# An antibody Fv against a thioredoxin family protein

A cysteine set between two glycines, where a loop runs into a helix, marked this site on a thioredoxin family protein from Pseudomonadota.

Target sequence: MASRLRLYTRKGCGLCDEMLAQAEPVAQRFGLTIDTVDIDADADLRDRYNTLIPVLVLDRTEVCHHFFDQAALERALTGMSTHG

Starting antibody Fv: VH: QVQLVQSGGEVKKPGASVKVSCKASGYNIDVLLISWVRQAPGQGLEWMGWILLNNGRTNYEQKFQGRVTMTTDTSTGTAYMELRSLTSDDTAVYYCARDAGYDGSSYYYYGMGVWGQGTTVTVSS VL: DIQLTQSPDSLAVSLGERATINCKSSQSLTGRLSKTSYLAWYQQKPGQPPKLLIYWASDRASGVPDRFSGSGSGTDFTLTISSLQAEDVAVYYCQQFQGLKWTFGGGTKVDIK

Structure prediction before any mutation:
């Protein structure tokens, strides 16, 4: 039962590149990597995220969107070990 | 056709503030990000910052941090830029611009493809 | 902070000849997720707002004539006007949009020789 950290992205998204760069070192401290998902590969993902990217999601719960929120990610990752 | 229509030119004294508006008009397109760019007479383009229209979040160039406030009125599709503590160095044309964005099937972040007409602000000592 | 340096500052080119403008970035503009270069080129004619010509270093914006092309990657970028026309007299700017803070190059004025 491995938690999954995902970043929903699009080609050519500078904010997405920035969020990934900021989030990677935090995720690494908790032993996680970030899976990137191109929303244009799936019509449902595009409909859901087209105006929200970048969106960082831990399992099924949004951590932040547009801008990286380090405190939110740390809270979510710490809460993950509690709810297990 | 999407247009950005800015408020009219202004003459200000040093120490005053100016607030420029930028209203999106035309087709119903989700305008996500508005940049503000200024150009002093005979000079190049200077990026001031941007604002996300859907949530009001901003990012300012360090030079303007503390003097600029960008806001939005989502009910009218209008972005605002207020610059405080004006000096003669702030005399410029102020532009709003949005990304080139929507291609009819998806939204992409790339270049400032739609520009307002510019607002001339003159700060006379 | 990412700085952009354009060269030359001004350029005079005969009608129908090639104009070449360079933009150099202090840091790579290549995206982490793709090989996309976060660089755009703008044309500005007197009394007018800037007009987007090129985005992602090499993609022409809608309605931009084929004589305009962009190339380069990493830190070195070029705008080429393959056959200069009278209406191409303008100042040209590069602009990076990597990360949260954006910058413009200093501009290159293109005139007819």

The structures and binding outcomes were all predictions, with no affinity experiments behind them. Numbering runs sequentially along each chain. Antibody residues are labelled heavy-chain or light-chain, and all others belong to the target.

## Candidate 1

With light-chain Leu33Phe and Leu100Lys, engagement was predicted to be impaired. Light-chain Leu33, in CDR-L1, had rested against Thr9, Cys16, Asp17, Leu20 and Thr36, and light-chain Leu100, in CDR-L3, against Glu18 and Phe67. No reliable pose emerged to show which change was responsible, and the starting design remained the running best.

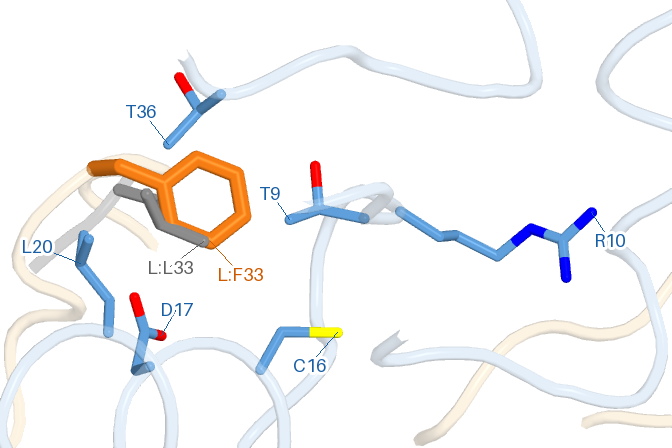
Light-chain Leu33Phe near Asp17, Leu20 and Thr36, with the old side chain gray, the new one orange and target residues blue. Throughout, dashed lines are the polar contacts of just the one model drawn; the text goes by what most predictions agree on, which may be fewer bonds.

## Candidate 2

Heavy-chain Arg57Trp with light-chain Thr36Tyr left predicted binding about flat against the running best. The CDR-H2 tryptophan lay against Phe67, as arginine had. The CDR-L1 tyrosine reached Lys11 as well as Gly12, but light-chain Tyr38 lost its hydrogen bond to the Cys13 backbone, perhaps offsetting the gain. Neither substitution was kept.

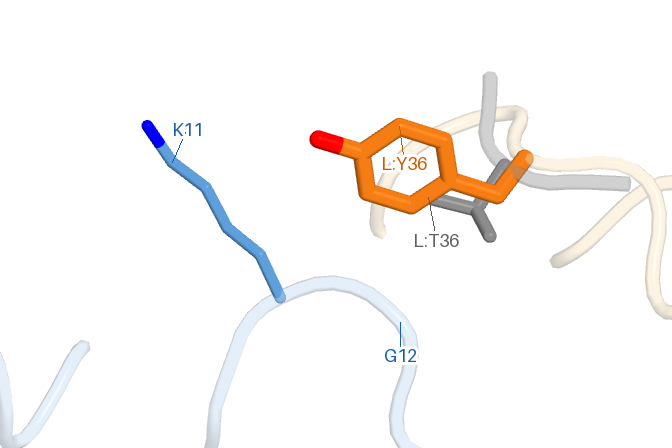
Light-chain Thr36Tyr beside Lys11 and Gly12.

## Candidate 3

Checked in silico, heavy-chain Tyr108Phe with light-chain Leu33Val made little difference and was set aside. The CDR-H3 ring left Arg10 and merely grazed Cys13. The shorter valine gave up Cys16 and Thr36 but kept Thr9, Leu20 and the backbone hydrogen bond to Asp17, suggesting that the lost contacts were dispensable.

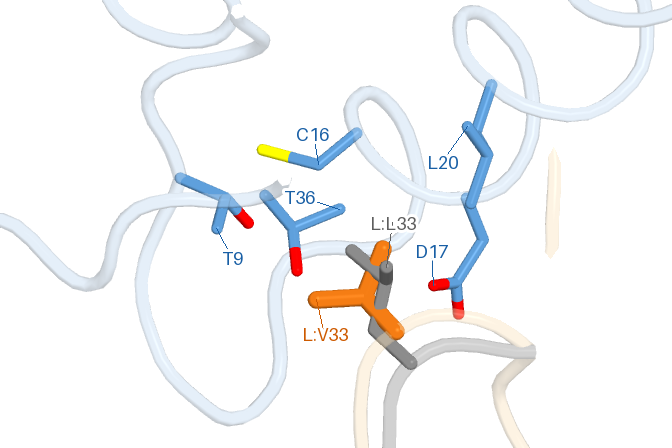
Light-chain Leu33Val near Thr9, Asp17 and Leu20.

## Candidate 4

Given light-chain Gly31Lys and Phe97Leu, predicted binding dropped sharply. The CDR-L1 glycine had only brushed Asp17, and the CDR-L3 phenylalanine Gly14. Such faint contacts did not explain the fall, and no dependable pose was obtained. The pair was discarded.

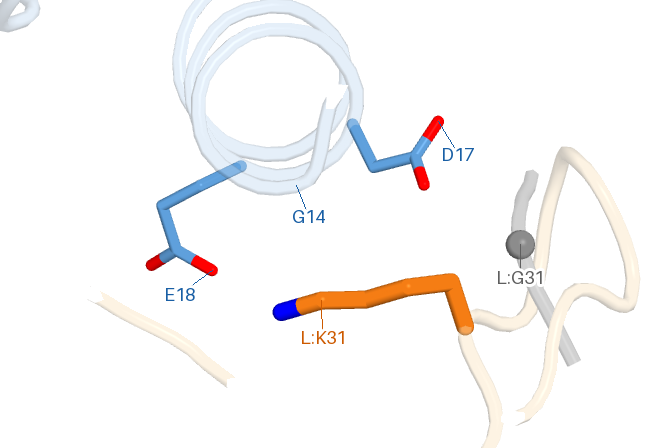
Light-chain Gly31Lys near Gly14, Asp17 and Glu18.

## Candidate 5

The model estimated that heavy-chain Ser106Thr with light-chain Leu100Tyr boosted binding. In CDR-H3, threonine formed a hydrogen bond to Arg46, which serine had scarcely touched, and neighbouring heavy-chain Tyr107 gained contact with Thr51.

The new light-chain tyrosine retained Glu18 and Phe67, added Leu15 and hydrogen-bonded to the Phe68 backbone. A ring with a polar tip plausibly suited this hydrophobic patch bordered by backbone, although the credit could not be divided. This became the running best.

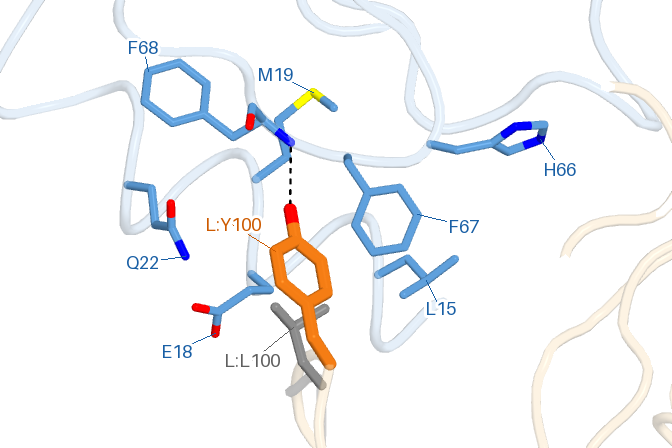
Light-chain Leu100Tyr among Leu15, Glu18, Phe67 and Phe68.

## Candidate 6

According to the structural model, light-chain Leu33Lys with Tyr100Gly greatly decreased binding. One substitution brought charge to a position that had lain against Leu20, and the other removed the ring and hydroxyl serving Phe67 and Phe68. Either could have been costly, but no trustworthy pose was found. Both were dropped.

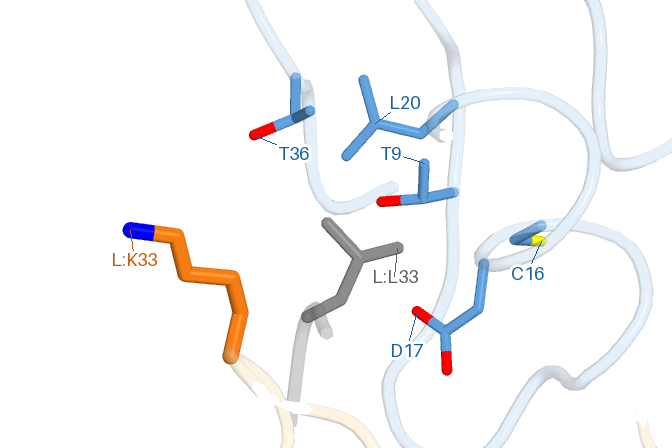
Light-chain Leu33Lys near Asp17, Leu20 and Thr36, with the variant laid onto the earlier design's pose.

## Candidate 7

When the antibody took on light-chain Gly99Tyr and Tyr100Gly, its predicted engagement was severely impaired. The exchange moved the tyrosine one place back along CDR-L3, to where glycine had skimmed Gly14, Leu15 and Glu18. The ring may have lacked room there or been missed at its old position. The pose was unresolved, and the running best stood.

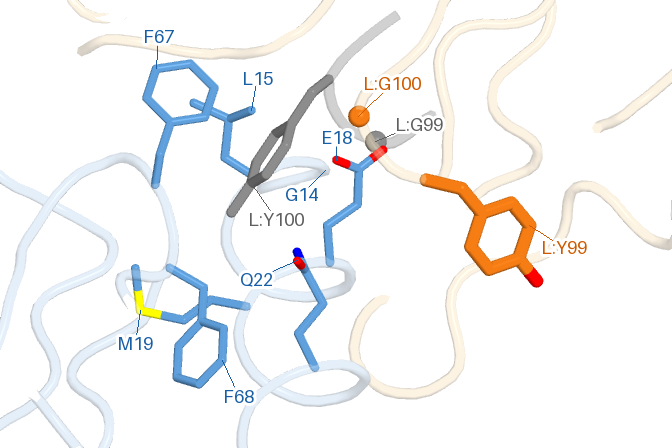
Light-chain Gly99Tyr and Tyr100Gly near Leu15, Glu18 and Phe67.

## Candidate 8

Heavy-chain Tyr107Ile with light-chain Tyr100Phe sent predicted binding far below the running best. The heavy-chain tyrosine had contacted Asn50 and Thr51 and made backbone hydrogen bonds with Arg10 and Asn50. The light-chain phenylalanine lacked the hydroxyl suited to bonding with Phe68. Without a credible pose or separate tests, neither loss could be singled out, and the pair was rejected.

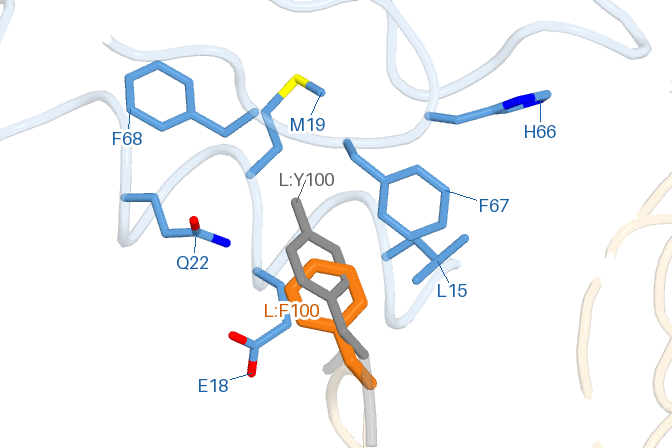
Light-chain Tyr100Phe near Leu15, Phe67 and Phe68.

## Candidate 9

Assessed computationally, heavy-chain Asn54Tyr with Tyr109Ser looked like a downgrade. The CDR-H2 tyrosine hydrogen-bonded to His65 and His66, where asparagine had hardly reached His66. The CDR-H3 serine traded packing on Leu15 for hydrogen bonds with the Gly12 and Gly14 backbone.

Elsewhere, light-chain Arg32 gained packing on Leu20 and Glu24, while heavy-chain Tyr107 lost Thr51 and light-chain Thr36 lost Gly12. The added polar bonds may not have repaid the lost hydrophobic cover on Leu15. Neither change was retained.

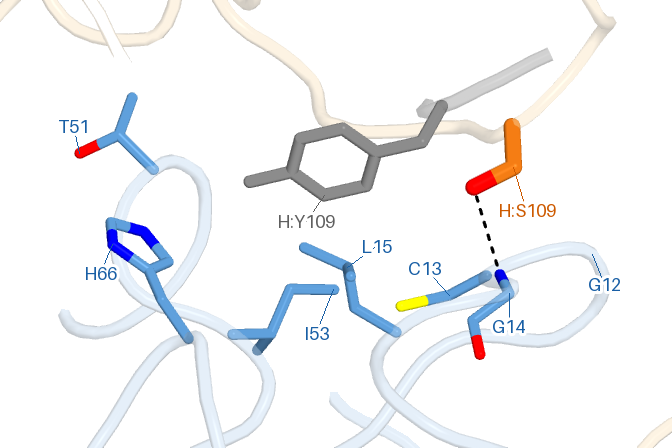
Heavy-chain Tyr109Ser near Gly12, Gly14 and Leu15.

## Candidate 10

With heavy-chain Tyr107Gly alone, computed binding fell. The contacts with Arg10, Asn50 and Thr51 disappeared, leaving only a glancing touch on Cys13. Even the backbone hydrogen bonds went, which suggested that the tyrosine helped hold CDR-H3 in place. It stayed in the running best.

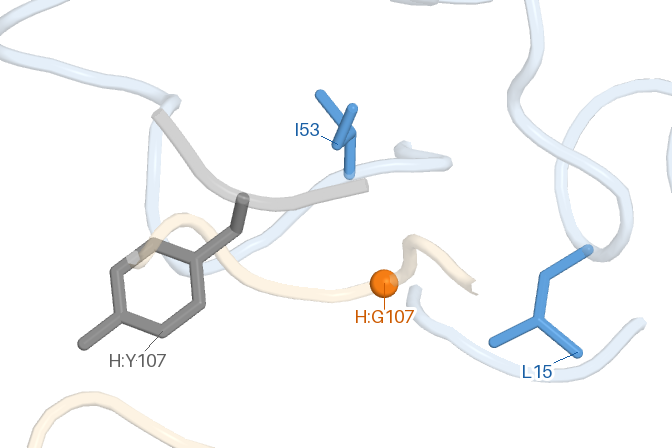
Heavy-chain Tyr107Gly near Leu15 and Ile53, with the old binder laid onto the new pose.

## Candidate 11

By the model's estimate, heavy-chain Asn54Asp did not appreciably change binding. Both side chains only grazed His66, so the added charge probably had little to act on. Asparagine was retained.

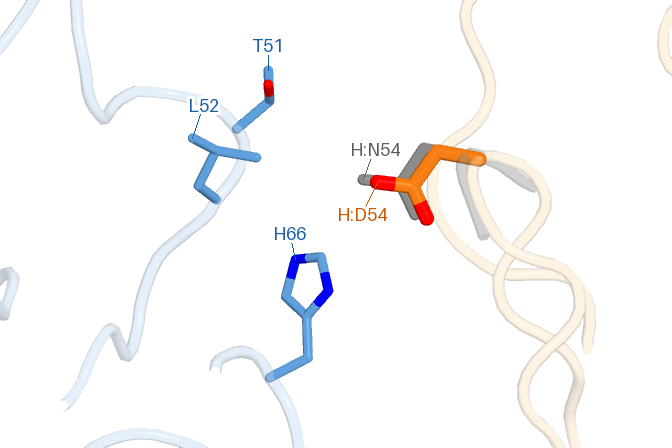
Heavy-chain Asn54Asp near Thr51, Leu52 and His66.

## Candidate 12

In the structural model, heavy-chain Thr106Asp with light-chain Tyr100Ile decreased binding. Aspartate held no lasting contact, although its charge might have suited threonine's former partner, Arg46. Isoleucine kept Leu15 but lost Glu18, Phe67 and the bond to Phe68, consistent with its shorter reach and lack of a hydroxyl. The running best was unchanged.

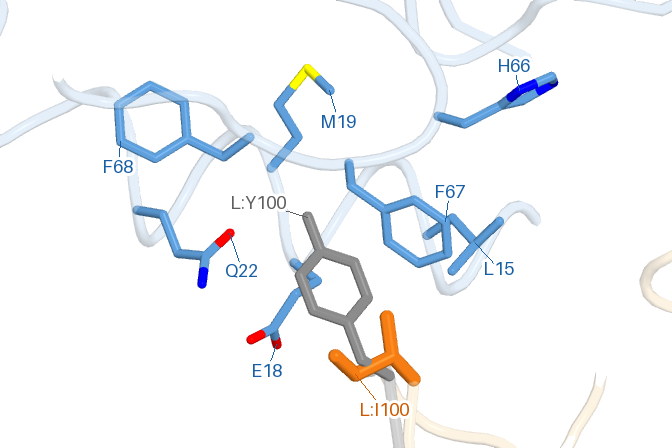
Light-chain Tyr100Ile near Leu15, Glu18 and Phe67.

## Candidate 13

Once the antibody carried heavy-chain Arg57Lys and light-chain Tyr100Trp, its engagement was expected to be much weaker. Both original residues had leaned on Phe67. Lysine preserved the charge, whereas tryptophan was bulkier and could not reproduce tyrosine's hydroxyl, making it the likelier cause. No firm pose was available to confirm this, and neither was adopted.

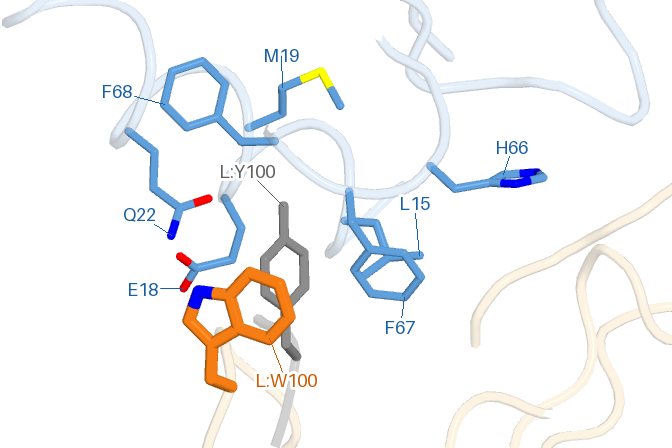
Light-chain Tyr100Trp near Leu15, Phe67 and Phe68.

## Candidate 14

Heavy-chain Leu32Gly left computed binding roughly level with the running best. This CDR-H1 leucine had been in only marginal contact with Thr51, and glycine made no stable contact, so there was apparently little to lose. Leucine stayed.

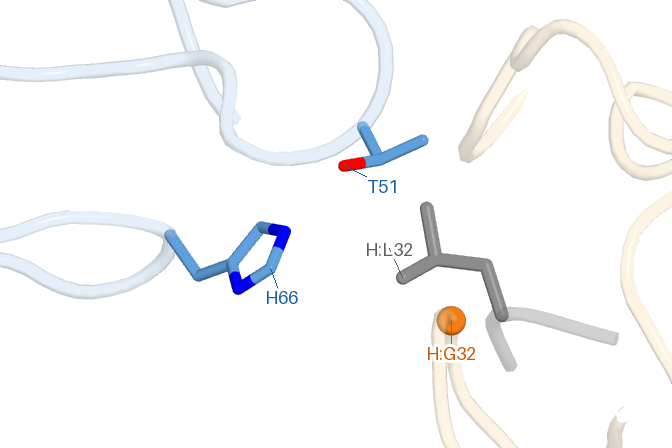
Heavy-chain Leu32Gly near Thr51 and His66.

## Candidate 15

Tested in silico, heavy-chain Tyr109Leu looked like a large upgrade. Leucine kept the packing on Leu15 and added Gly14, and the pose shifted. Heavy-chain Ser105 settled against Asn50 and Thr51, and heavy-chain Thr106 hydrogen-bonded to Arg10. Meanwhile heavy-chain Tyr107 released Thr51 and its bond to Arg10, and heavy-chain Leu52 left His66.

A compact hydrophobic side chain probably fitted the start of the helix more closely than tyrosine, while covering Leu15 as serine had not. This became the running best.

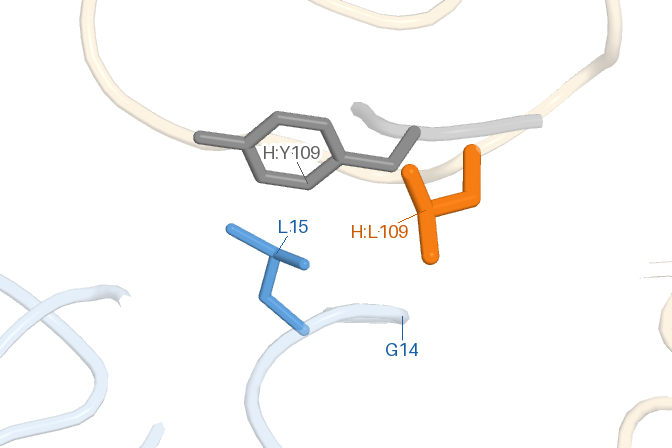
Heavy-chain Tyr109Leu beside Gly14 and Leu15, with the old binder laid onto the new pose.

## Candidate 16

Given light-chain Gly31Lys and Thr36Ile, predicted binding rose. Lysine lay along Asp17 and formed a salt bridge with Glu18, complementing the acidic helix face. Isoleucine covered Gly12, where threonine no longer held steady contact. Light-chain Leu33 lost Thr9, and both it and light-chain Ser34 lost backbone hydrogen bonds to Asp17.

The same lysine had featured in candidate 4, so that decline probably reflected light-chain Phe97Leu or the earlier background. Both new substitutions joined the running best, their separate contributions unknown.

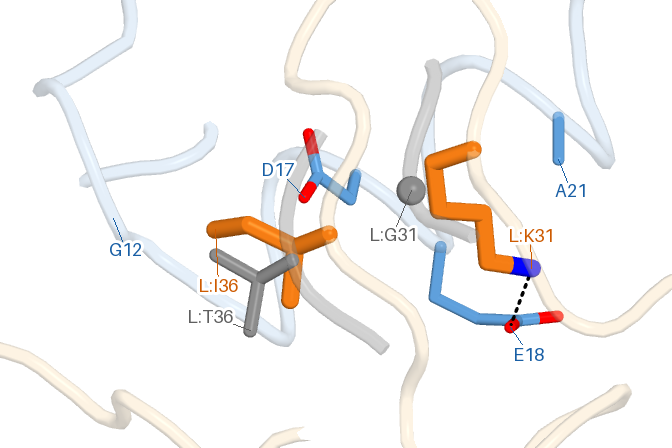
Light-chain Gly31Lys and Thr36Ile near Gly12, Asp17 and Glu18.

## Candidate 17

The model estimated that heavy-chain Arg57Lys with light-chain Leu33Asn left binding essentially unchanged. Lysine still lay on Phe67, supporting the suspicion of tryptophan in candidate 13. Asparagine kept Leu20 and lost Thr36, so a hydrophobic side chain seemed unnecessary there. Neither was carried forward.

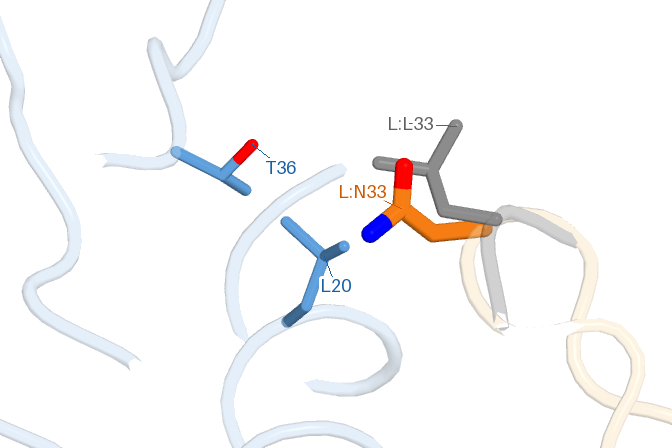
Light-chain Leu33Asn beside Leu20 and Thr36.

## What the predictions favored

Candidate 16 was the best overall, with a confidently modelled interface and far better predicted binding than the start. It carried heavy-chain Ser106Thr and Tyr109Leu, and light-chain Gly31Lys, Thr36Ile and Leu100Tyr.

Final antibody Fv: VH: QVQLVQSGGEVKKPGASVKVSCKASGYNIDVLLISWVRQAPGQGLEWMGWILLNNGRTNYEQKFQGRVTMTTDTSTGTAYMELRSLTSDDTAVYYCARDAGYDGSTYYLYGMGVWGQGTTVTVSS VL: DIQLTQSPDSLAVSLGERATINCKSSQSLTKRLSKISYLAWYQQKPGQPPKLLIYWASDRASGVPDRFSGSGSGTDFTLTISSLQAEDVAVYYCQQFQGYKWTFGGGTKVDIK

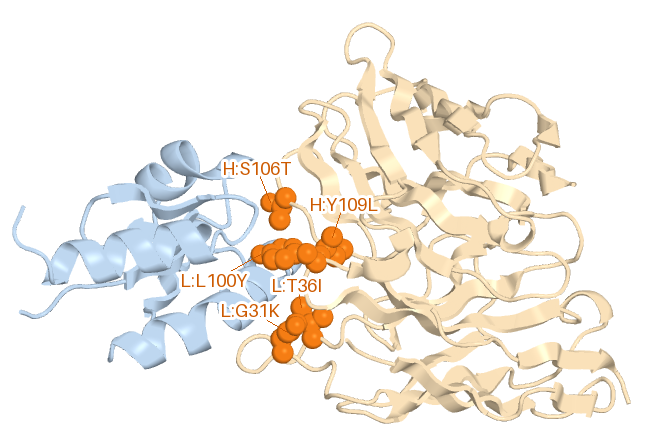
The final complex, with the target pale blue, the binder pale orange and side chains that differ from the start as orange spheres.

The predictions favored close hydrophobic cover of Gly14 and Leu15, with leucine at heavy-chain 109 the clearest single gain. Beside it they favored heavy-chain Tyr107, which in the final model packed on Leu15 and made backbone hydrogen bonds with Gly14 and Leu15. They also favored tyrosine at light-chain 100, its ring against Leu15 and Phe67 and its hydroxyl suited to the Phe68 backbone.

Along the acidic helix, the preferred design offered positive charges and hydrogen-bond donors: light-chain Lys31 to Glu18, light-chain Arg32 to Glu24, and light-chain Ser34 and Tyr38 to Asp17. Light-chain Ile36 covered Gly12, and heavy-chain Thr106 bonded to Arg10. Heavy-chain 32 and 57 and light-chain 33 tolerated some variation.

The predictions argued against removing heavy-chain Tyr107 and, on evidence from paired substitutions only, against serine at heavy-chain 109 or any tested replacement of light-chain Tyr100.